User: How does a binder grip a site where charged side chains, greasy leucines and exposed backbone lie close together? The target is a small CPxCG-related zinc finger protein from Halobacteria, and the design is a 76-residue minibinder.

Target: MACSECGSSTISFSVPEEYREHAPSASELTSFCPRCLTLEPATDEDEEDGAIDTASTTDADTATTEPDFTRVSDAFPTRPERAIPLALALGLCSSLATNRSAIESLLRDVERAGTDPLLVLDRLVADPSVEPAIDLDRRRRQLEQLLY

Starting binder: NPPSLSEEEDDEELALFLLERMRERFYKYRKEFEKYVDPEFVKRIERVIEKGDMEPEAFFEFYRRFREELRKILRR

In silico complex, binder last:
């Protein structure tokens, strides 16, 4: 899947049920751009065609493809319990005030999973391998105000 | 995709939210602020709460200082 913002290949992941309401369009599948740090629903899923292909409906490759968050940055967490809520929070940061409750909840979960989300964001701001669609340095400062 | 707020509108909404949070925390710890914090800063907090018209960027800087004082109070 290619990012609609910058054309880079995206990272697709299954959104855990507890975070589903925070995903774009509340989608079960989400794509995250490792370059511009944006989220989009994963909408090119072959779900319509899958209904007519009964031989492939039990195909394991729809269930267990592991997202590779190393594609973002050396600073980005790779464990799903950290990476997924962080990716969701970053995607929501384009509308920080509107999404403030969701972002706060997600970043608290990142913290509880053992990663300092503001430290990760500081490192991402300085990392030339990412080109955030938002002003990440400015949003990081606002997030500090929101969280602490 | 629903349209997002402009950056200016988003900043204004965030500043209003944090102002409400500052009001809540200031009143909760009013006695501690009066006891331990510079009286001139306490007066500024009261004025900001009453007026509610500070530019968002100026408010974010003011709110940072408010948080620093609150953290000192909570550590006592």
């Amino acid at each position: 899947m290619a990012c609609s913002e910058c054309g880079s290949s995206t990272i697709s992941f299954s959104v855990p049920e507890e975070y589903r309401e925070h995903a774009p369009s509340a989608s079960e599948l989400t794509s995250f751009c490792p370059r511009c740090l944006t989220l989009e629903p994963a909408t090119d899923e072959d779900e319509e065609d899958g209904a007519i292909d009964t031989a492939s409906t039990t195909d394991a490759d729809t269930a267990t493809t592991e997202p590779d968050f190393t594609r973002v940055s050396d600073a980005f967490p790779t464990r799903p319990e950290r990476a997924i809520p962080l990716a969701l929070a970053l995607g929501l940061c384009s509308s920080l005030a509107t999404n403030r409750s969701a972002i706060e909840s997600l970043l608290r979960d990142v913290e509880r999973a053992g990663t300092d989300p503001l430290l990760v964001l500081d490192r991402l701001v300085a990392d030339p391998s990412v080109e955030p669609a938002i002003d990440l340095d400015r949003r990081r400062r606002q997030l500090e105000q929101l969280l602490y | 995709n629903p349209p997002s707020l402009s950056e200016e509108e988003d900043d204004e909404e965030l500043a209003l939210f944090l102002l409400e949070r500052m009001r809540e925390r200031f009143y909760k710890y009013r006695k501690e602020f009066e006891k331990y914090v510079d009286p001139e800063f306490v007066k500024r907090i009261e004025r900001v709460i009453e007026k509610g018209d500070m530019e968002p960027e100026a408010f974010f800087e003011f709110y940072r200082r408010f948080r620093e004082e609150l953290r000192k109070i909570l550590r006592r």

Reply: It has to cover nonpolar surface while giving buried polar groups partners in place of water. All structures and outcomes here are computed predictions, and none is a measurement.

Initially, binder helix 1 sets D10 against the target loop around L96, D11 against target R138, and L14 and F17 against target L96 and L146. Helix 3 mainly meets target Q145. Each candidate mutates the parent, the best design so far.

User: What does R21W+Y63N do?

Reply: It ranks level with the parent, which stays. In helix 1, W21 gives up a salt bridge to target E104 and a hydrogen bond to the target's L146 backbone. In helix 3, N63 hydrogen-bonds to target Q145, where tyrosine rested. Binder L18 and R67 gain contacts with Q145, so gains may offset losses.

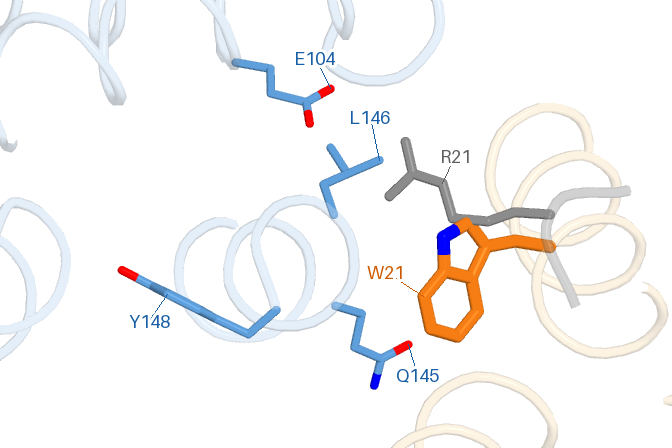
R21W near target E104, Q145, L146 and Y148, with the old side chain gray, the new orange and target residues blue. Throughout, dashed lines are the polar contacts of just the one model drawn; only those that persist from model to model count as bonds in the text.

User: And E13Y+F60Y?

Reply: This candidate ranks lower. Binder E13 touched target A97 and paired with R100, while the backbone of binder F60 hydrogen-bonded to target Q145. The variant cannot be placed reliably, and neither tyrosine can be blamed alone.

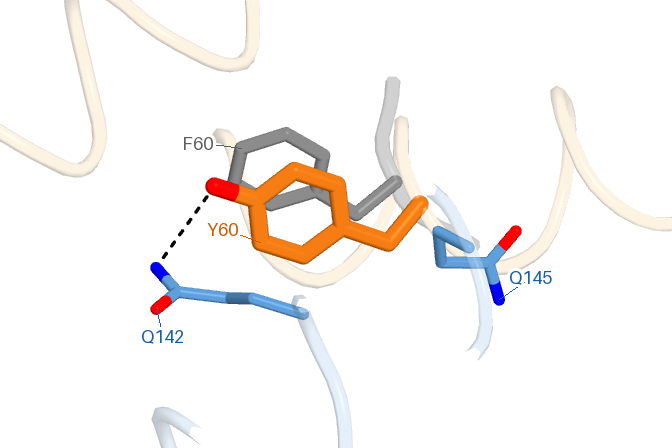
F60Y beside target Q142 and Q145.

User: What about L14A?

Reply: It scores far below the parent. The helix 1 leucine nestled against target L96 and Q142, and no dependable arrangement emerges without it. Alanine is probably too short to fill that space.

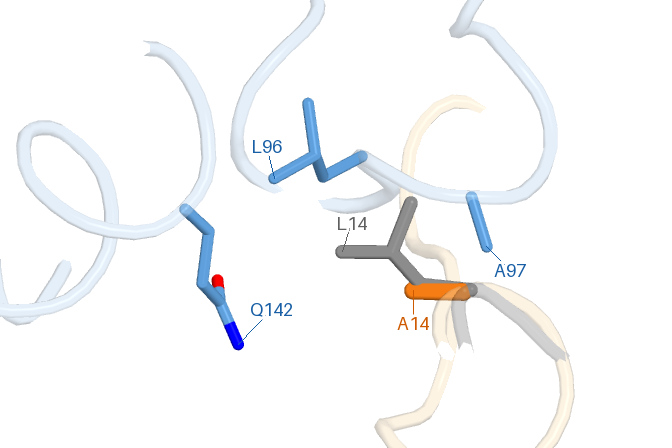
L14A overlaid on the parent's pose, with target L96, A97 and Q142.

User: How does R64A fare?

Reply: The ranking is essentially unchanged, and the mutation is not kept. Either side chain at this helix 3 position only grazes target Q145, suggesting there is little to lose.

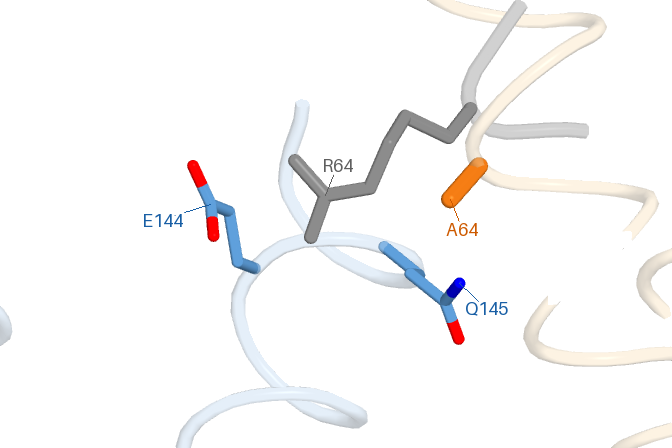
R64A near target E144 and Q145.

User: What happens with R21D?

Reply: It underperforms in silico, with no trustworthy placement. The tryptophan candidate lost arginine's bonds to target E104 and L146 without falling, so the trouble may be a negative charge facing E104.

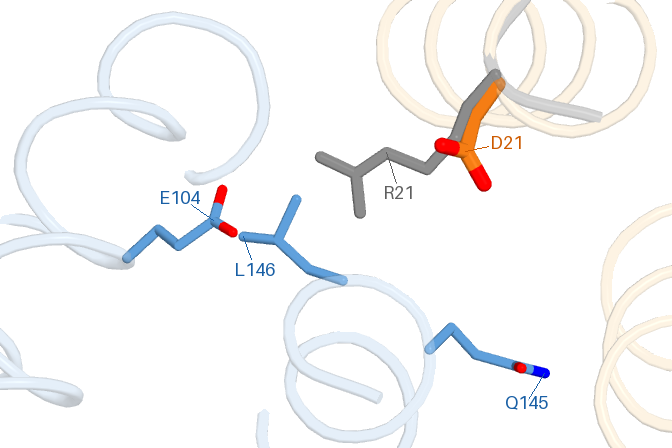
R21D overlaid on the parent's pose, with target E104, Q145 and L146.

User: And Y63T?

Reply: It scores alongside the parent and is set aside. Threonine trades the ring's contact with target Q145 for a hydrogen bond. Binder L18 reaches Q145 too, and binder R25 bonds to the backbone of target Y148, while binder R67 stops leaning on Y148. The ring appears dispensable.

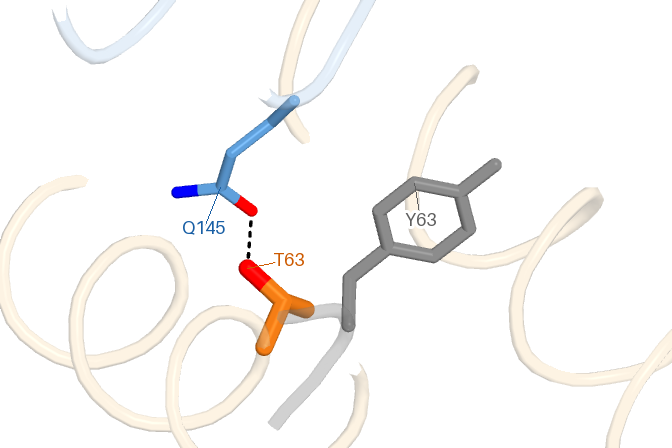
Y63T beside target Q145.

User: What does E13L do?

Reply: It ranks higher and becomes the parent. This helix 1 position keeps its contact with target A97 but loses the salt bridge to R100. Leucine may suit alanine's methyl group better, and an exposed salt bridge often contributes little because water competes for both charges.

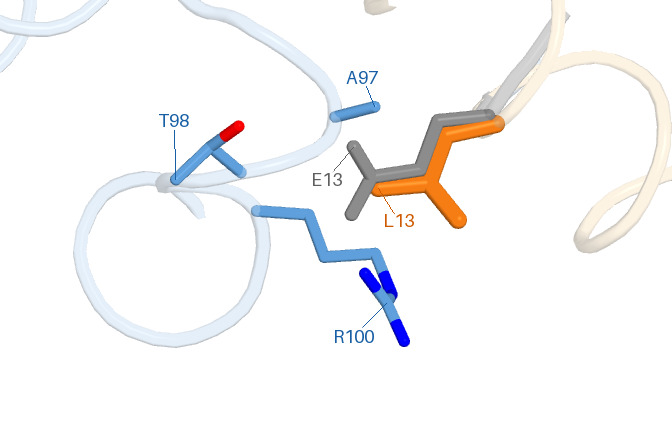
E13L near target A97, T98 and R100.

User: How about R25Y+E57M?

Reply: The pair scores below the new parent. In helix 1, Y25 drops the bond to the target's Y148 backbone, although binder R67 picks one up. In helix 3, M57 cannot form the salt bridge to target R138, and binder D11 also loses target R139. Weaker charge pairing is plausible, but the mutations are not separated.

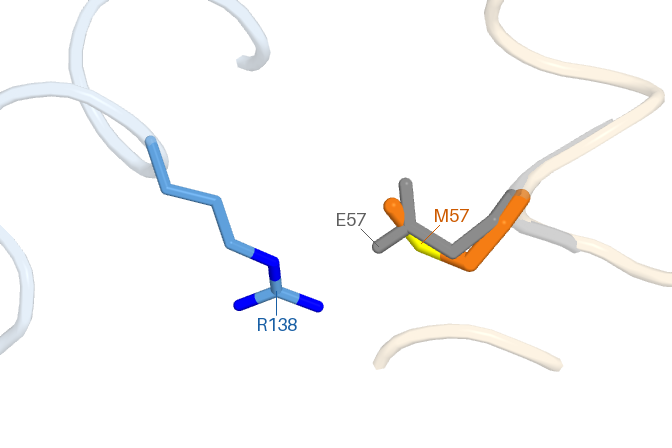
E57M beside target R138.

User: And E57R alone?

Reply: It ranks lower. A salt bridge with target R138 gives way to two neighboring positive charges, which probably repel.

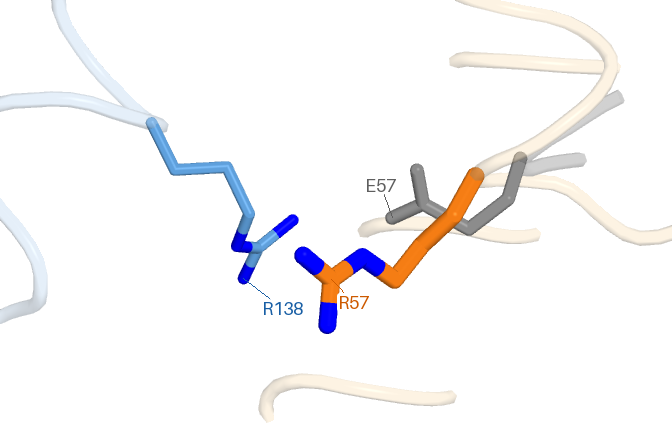
E57R beside target R138.

User: What comes of E7D+L18A?

Reply: It underperforms by a wide margin in silico, and its placement is uncertain. In helix 1, E7 paired with target R138 and L18 lay against target Q145. Both side chains get shorter, so lost reach at either could be responsible.

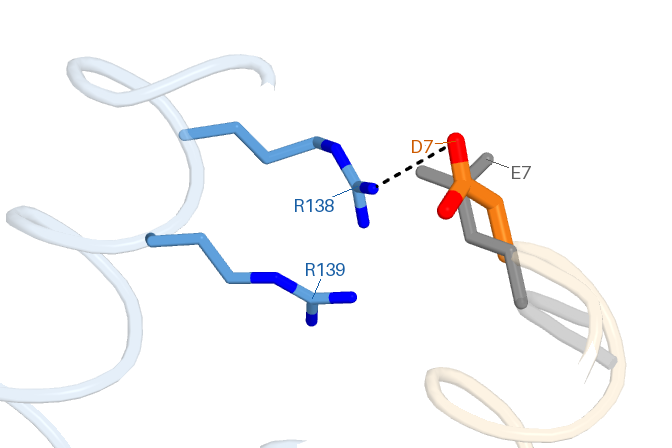
E7D near target R138 and R139.

User: What about L13Y?

Reply: Tyrosine scores below leucine. It touches target L96 and R100 as well as A97, and hydrogen-bonds to R100. However, binder E7 and D11 lose salt bridges to target R138 and R139 respectively, and binder D10 swaps a bond to the target's T98 backbone for one to S95. The bulky ring may nudge helix 1, gaining local contacts at its neighbors' expense.

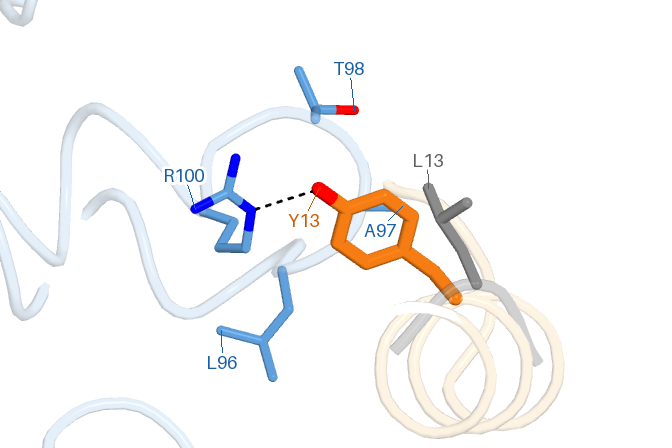
L13Y among target L96, A97, T98 and R100.

User: And D11W?

Reply: It ranks far lower. The helix 1 aspartate bridged target R138 and R139 and hydrogen-bonded to Q142. No reliable complex is predicted with tryptophan, whose large uncharged ring presumably cannot replace that network.

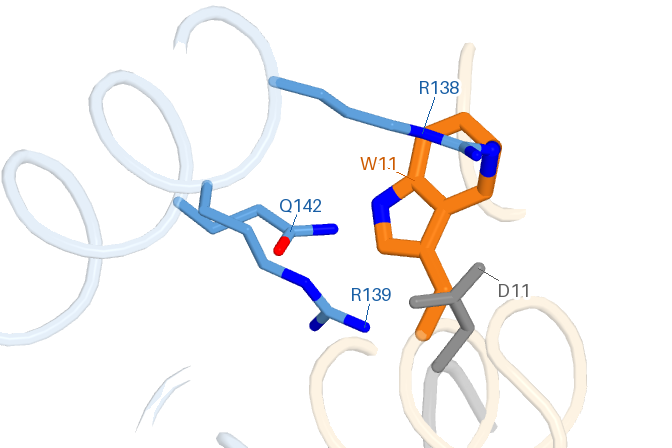
D11W near target R138, R139 and Q142.

User: How does N1T+E57D fare?

Reply: It roughly ties with the parent, which is retained. The binder's N-terminal loop loses a hydrogen bond to target S25, while D57 preserves the salt bridge to target R138.

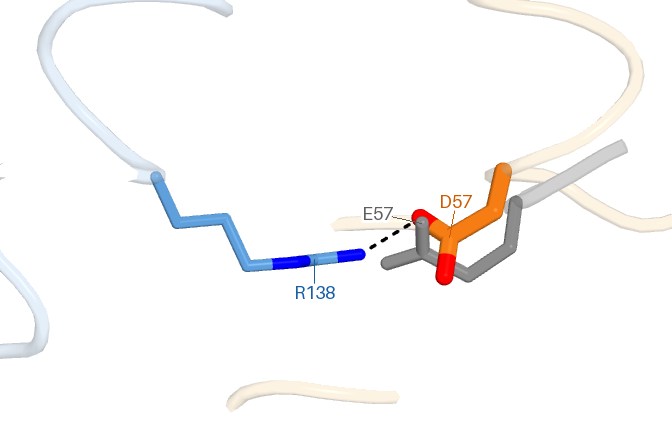
E57D beside target R138.

User: What does F17D do?

Reply: The candidate underperforms in silico and has no clear docking position. The helix 1 ring lay against target R100 and L146. Aspartate could in principle pair with arginine, but nonpolar coverage seems to matter more here.

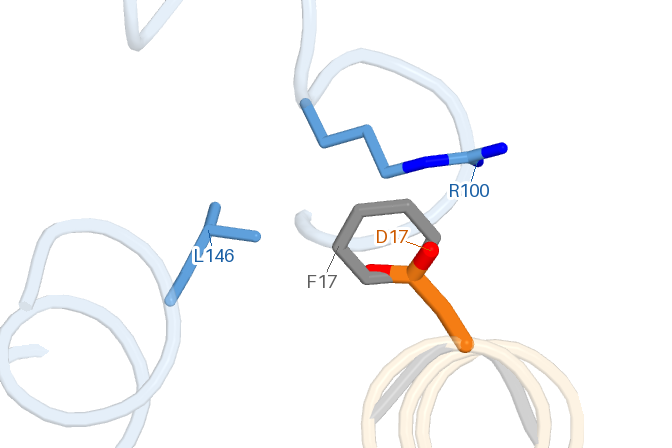
F17D overlaid on the parent's pose, with target R100 and L146.

User: And E7Q?

Reply: It ranks about the same, so E7 stays. The salt bridge to target R138 disappears, leaving glutamine just brushing R138 and R139. This charge appears optional, perhaps because binder D11 and E57 already engage R138.

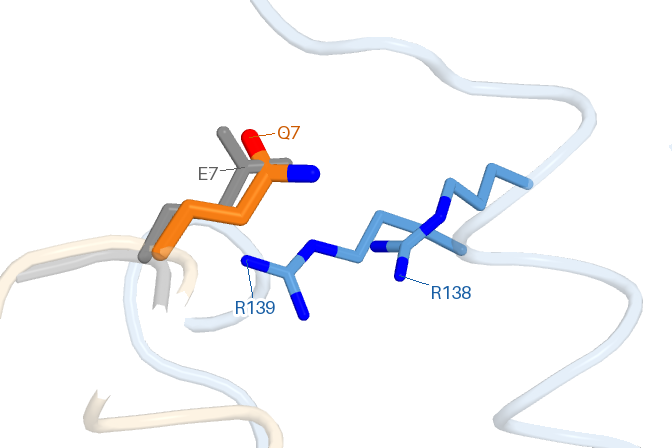
E7Q near target R138 and R139.

User: What about N1H?

Reply: It scores on a par with the parent and is not adopted. Histidine loses the bond to target S25 and finds no lasting partner, suggesting that this terminal contact matters little.

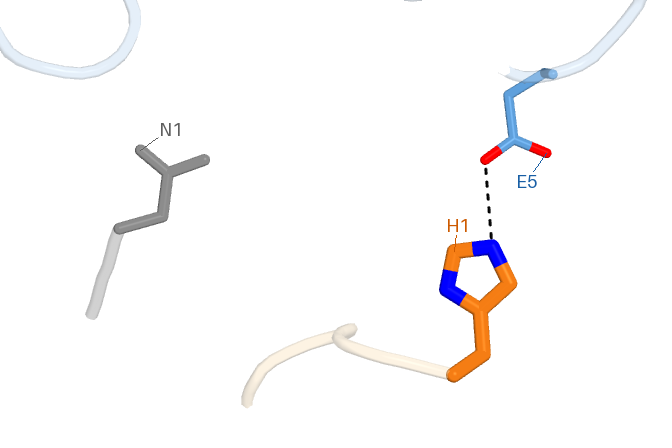
N1H near target E5, with the old binder overlaid on the new pose.

User: And E57D by itself?

Reply: The ranking holds steady, and E57 remains. The shorter acid still pairs with target R138. Taken with the methionine and arginine candidates, this suggests that charge matters more than length.

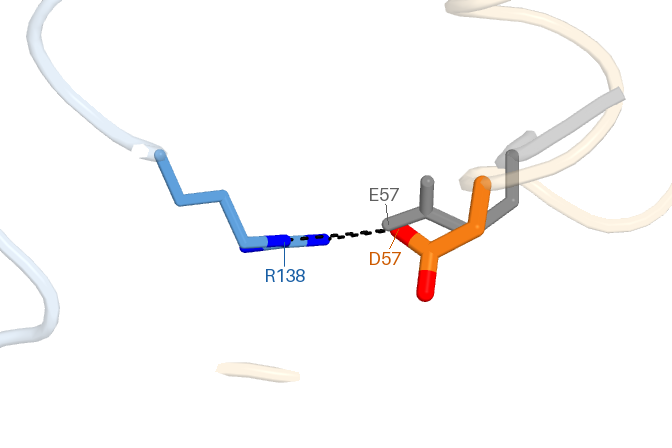
E57D alone, beside target R138.

User: What happens with R67L?

Reply: It outperforms the parent in silico and is carried forward with E13L. Both side chains rest against target Q145 from helix 3, so the contacts do not explain the gain. Leucine may offer similar coverage without a charge to accommodate.

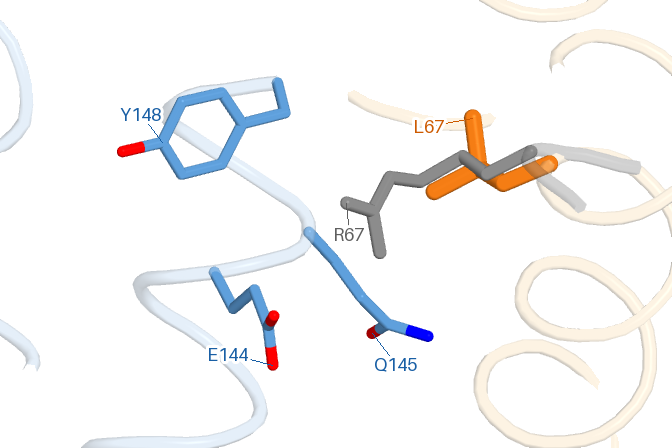
R67L near target E144, Q145 and Y148.

User: How about D10Q+Y63N?

Reply: This candidate ranks far higher and becomes the parent. Q10 gives up the salt bridge to target R139 and some close contact with L96 and A97. It keeps hydrogen bonds to the target backbone at L96, A97 and T98, and adds one to the T98 side chain. N63 stays against target Q145 and adds a hydrogen bond, while binder R21 gains one to the target's Y148 backbone.

Amides both donate and accept hydrogen bonds, which may suit these spots. Neither mutation earns sole credit, since Y63N otherwise appears only with R21W, on an earlier parent.

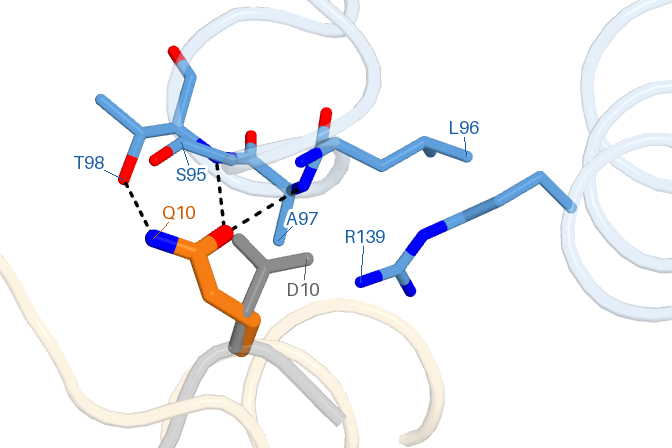
D10Q among target S95, L96, A97, T98 and R139.

User: Which design is best overall?

Reply: The one carrying D10Q+E13L+Y63N+R67L, which ranks far above the start and has a confidently predicted interface.

Final binder: NPPSLSEEEQDELLALFLLERMRERFYKYRKEFEKYVDPEFVKRIERVIEKGDMEPEAFFEFNRRFLEELRKILRR

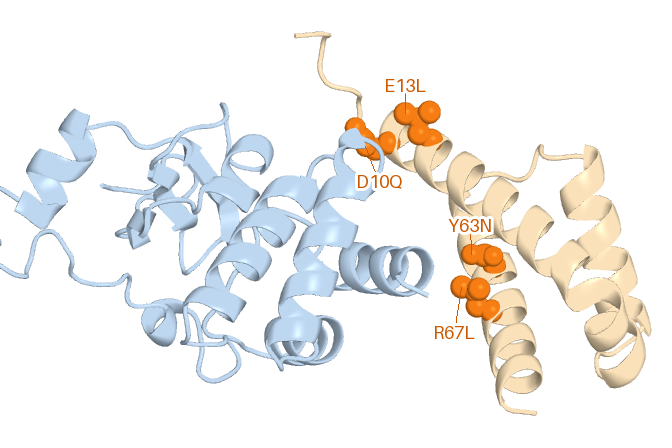
The final complex, with the target pale blue, the binder pale orange and side chains changed from the start as orange spheres.

User: What does this target want from a binder?

Reply: The predictions favor a nonpolar stripe on helix 1, with binder L14 against target L96 and Q142, and binder F17 against target R100 and L146. Binder L18 covers target Q145, though its contribution is not isolated. At position 13, leucine is preferred to glutamate or tyrosine, although it is not among the final design's contacts.

Beside that stripe, they favor acids at binder position 11, facing target R138 and R139, and at 57, facing R138. In the best design, binder Q10 hydrogen-bonds along the target's L96 to T98 stretch. Binder N63, the nonpolar L67 and the F60 backbone surround target Q145, while binder R21 and R25 reach the target's C-terminal backbone.

The changes to avoid are shrinking L14, putting a bulky ring at 11, placing aspartate at 17 or 21, and setting a positive charge at 57. Salt bridges are best judged individually, since those from binder positions 7, 10 and 13 are each lost in a candidate that ranks level or higher.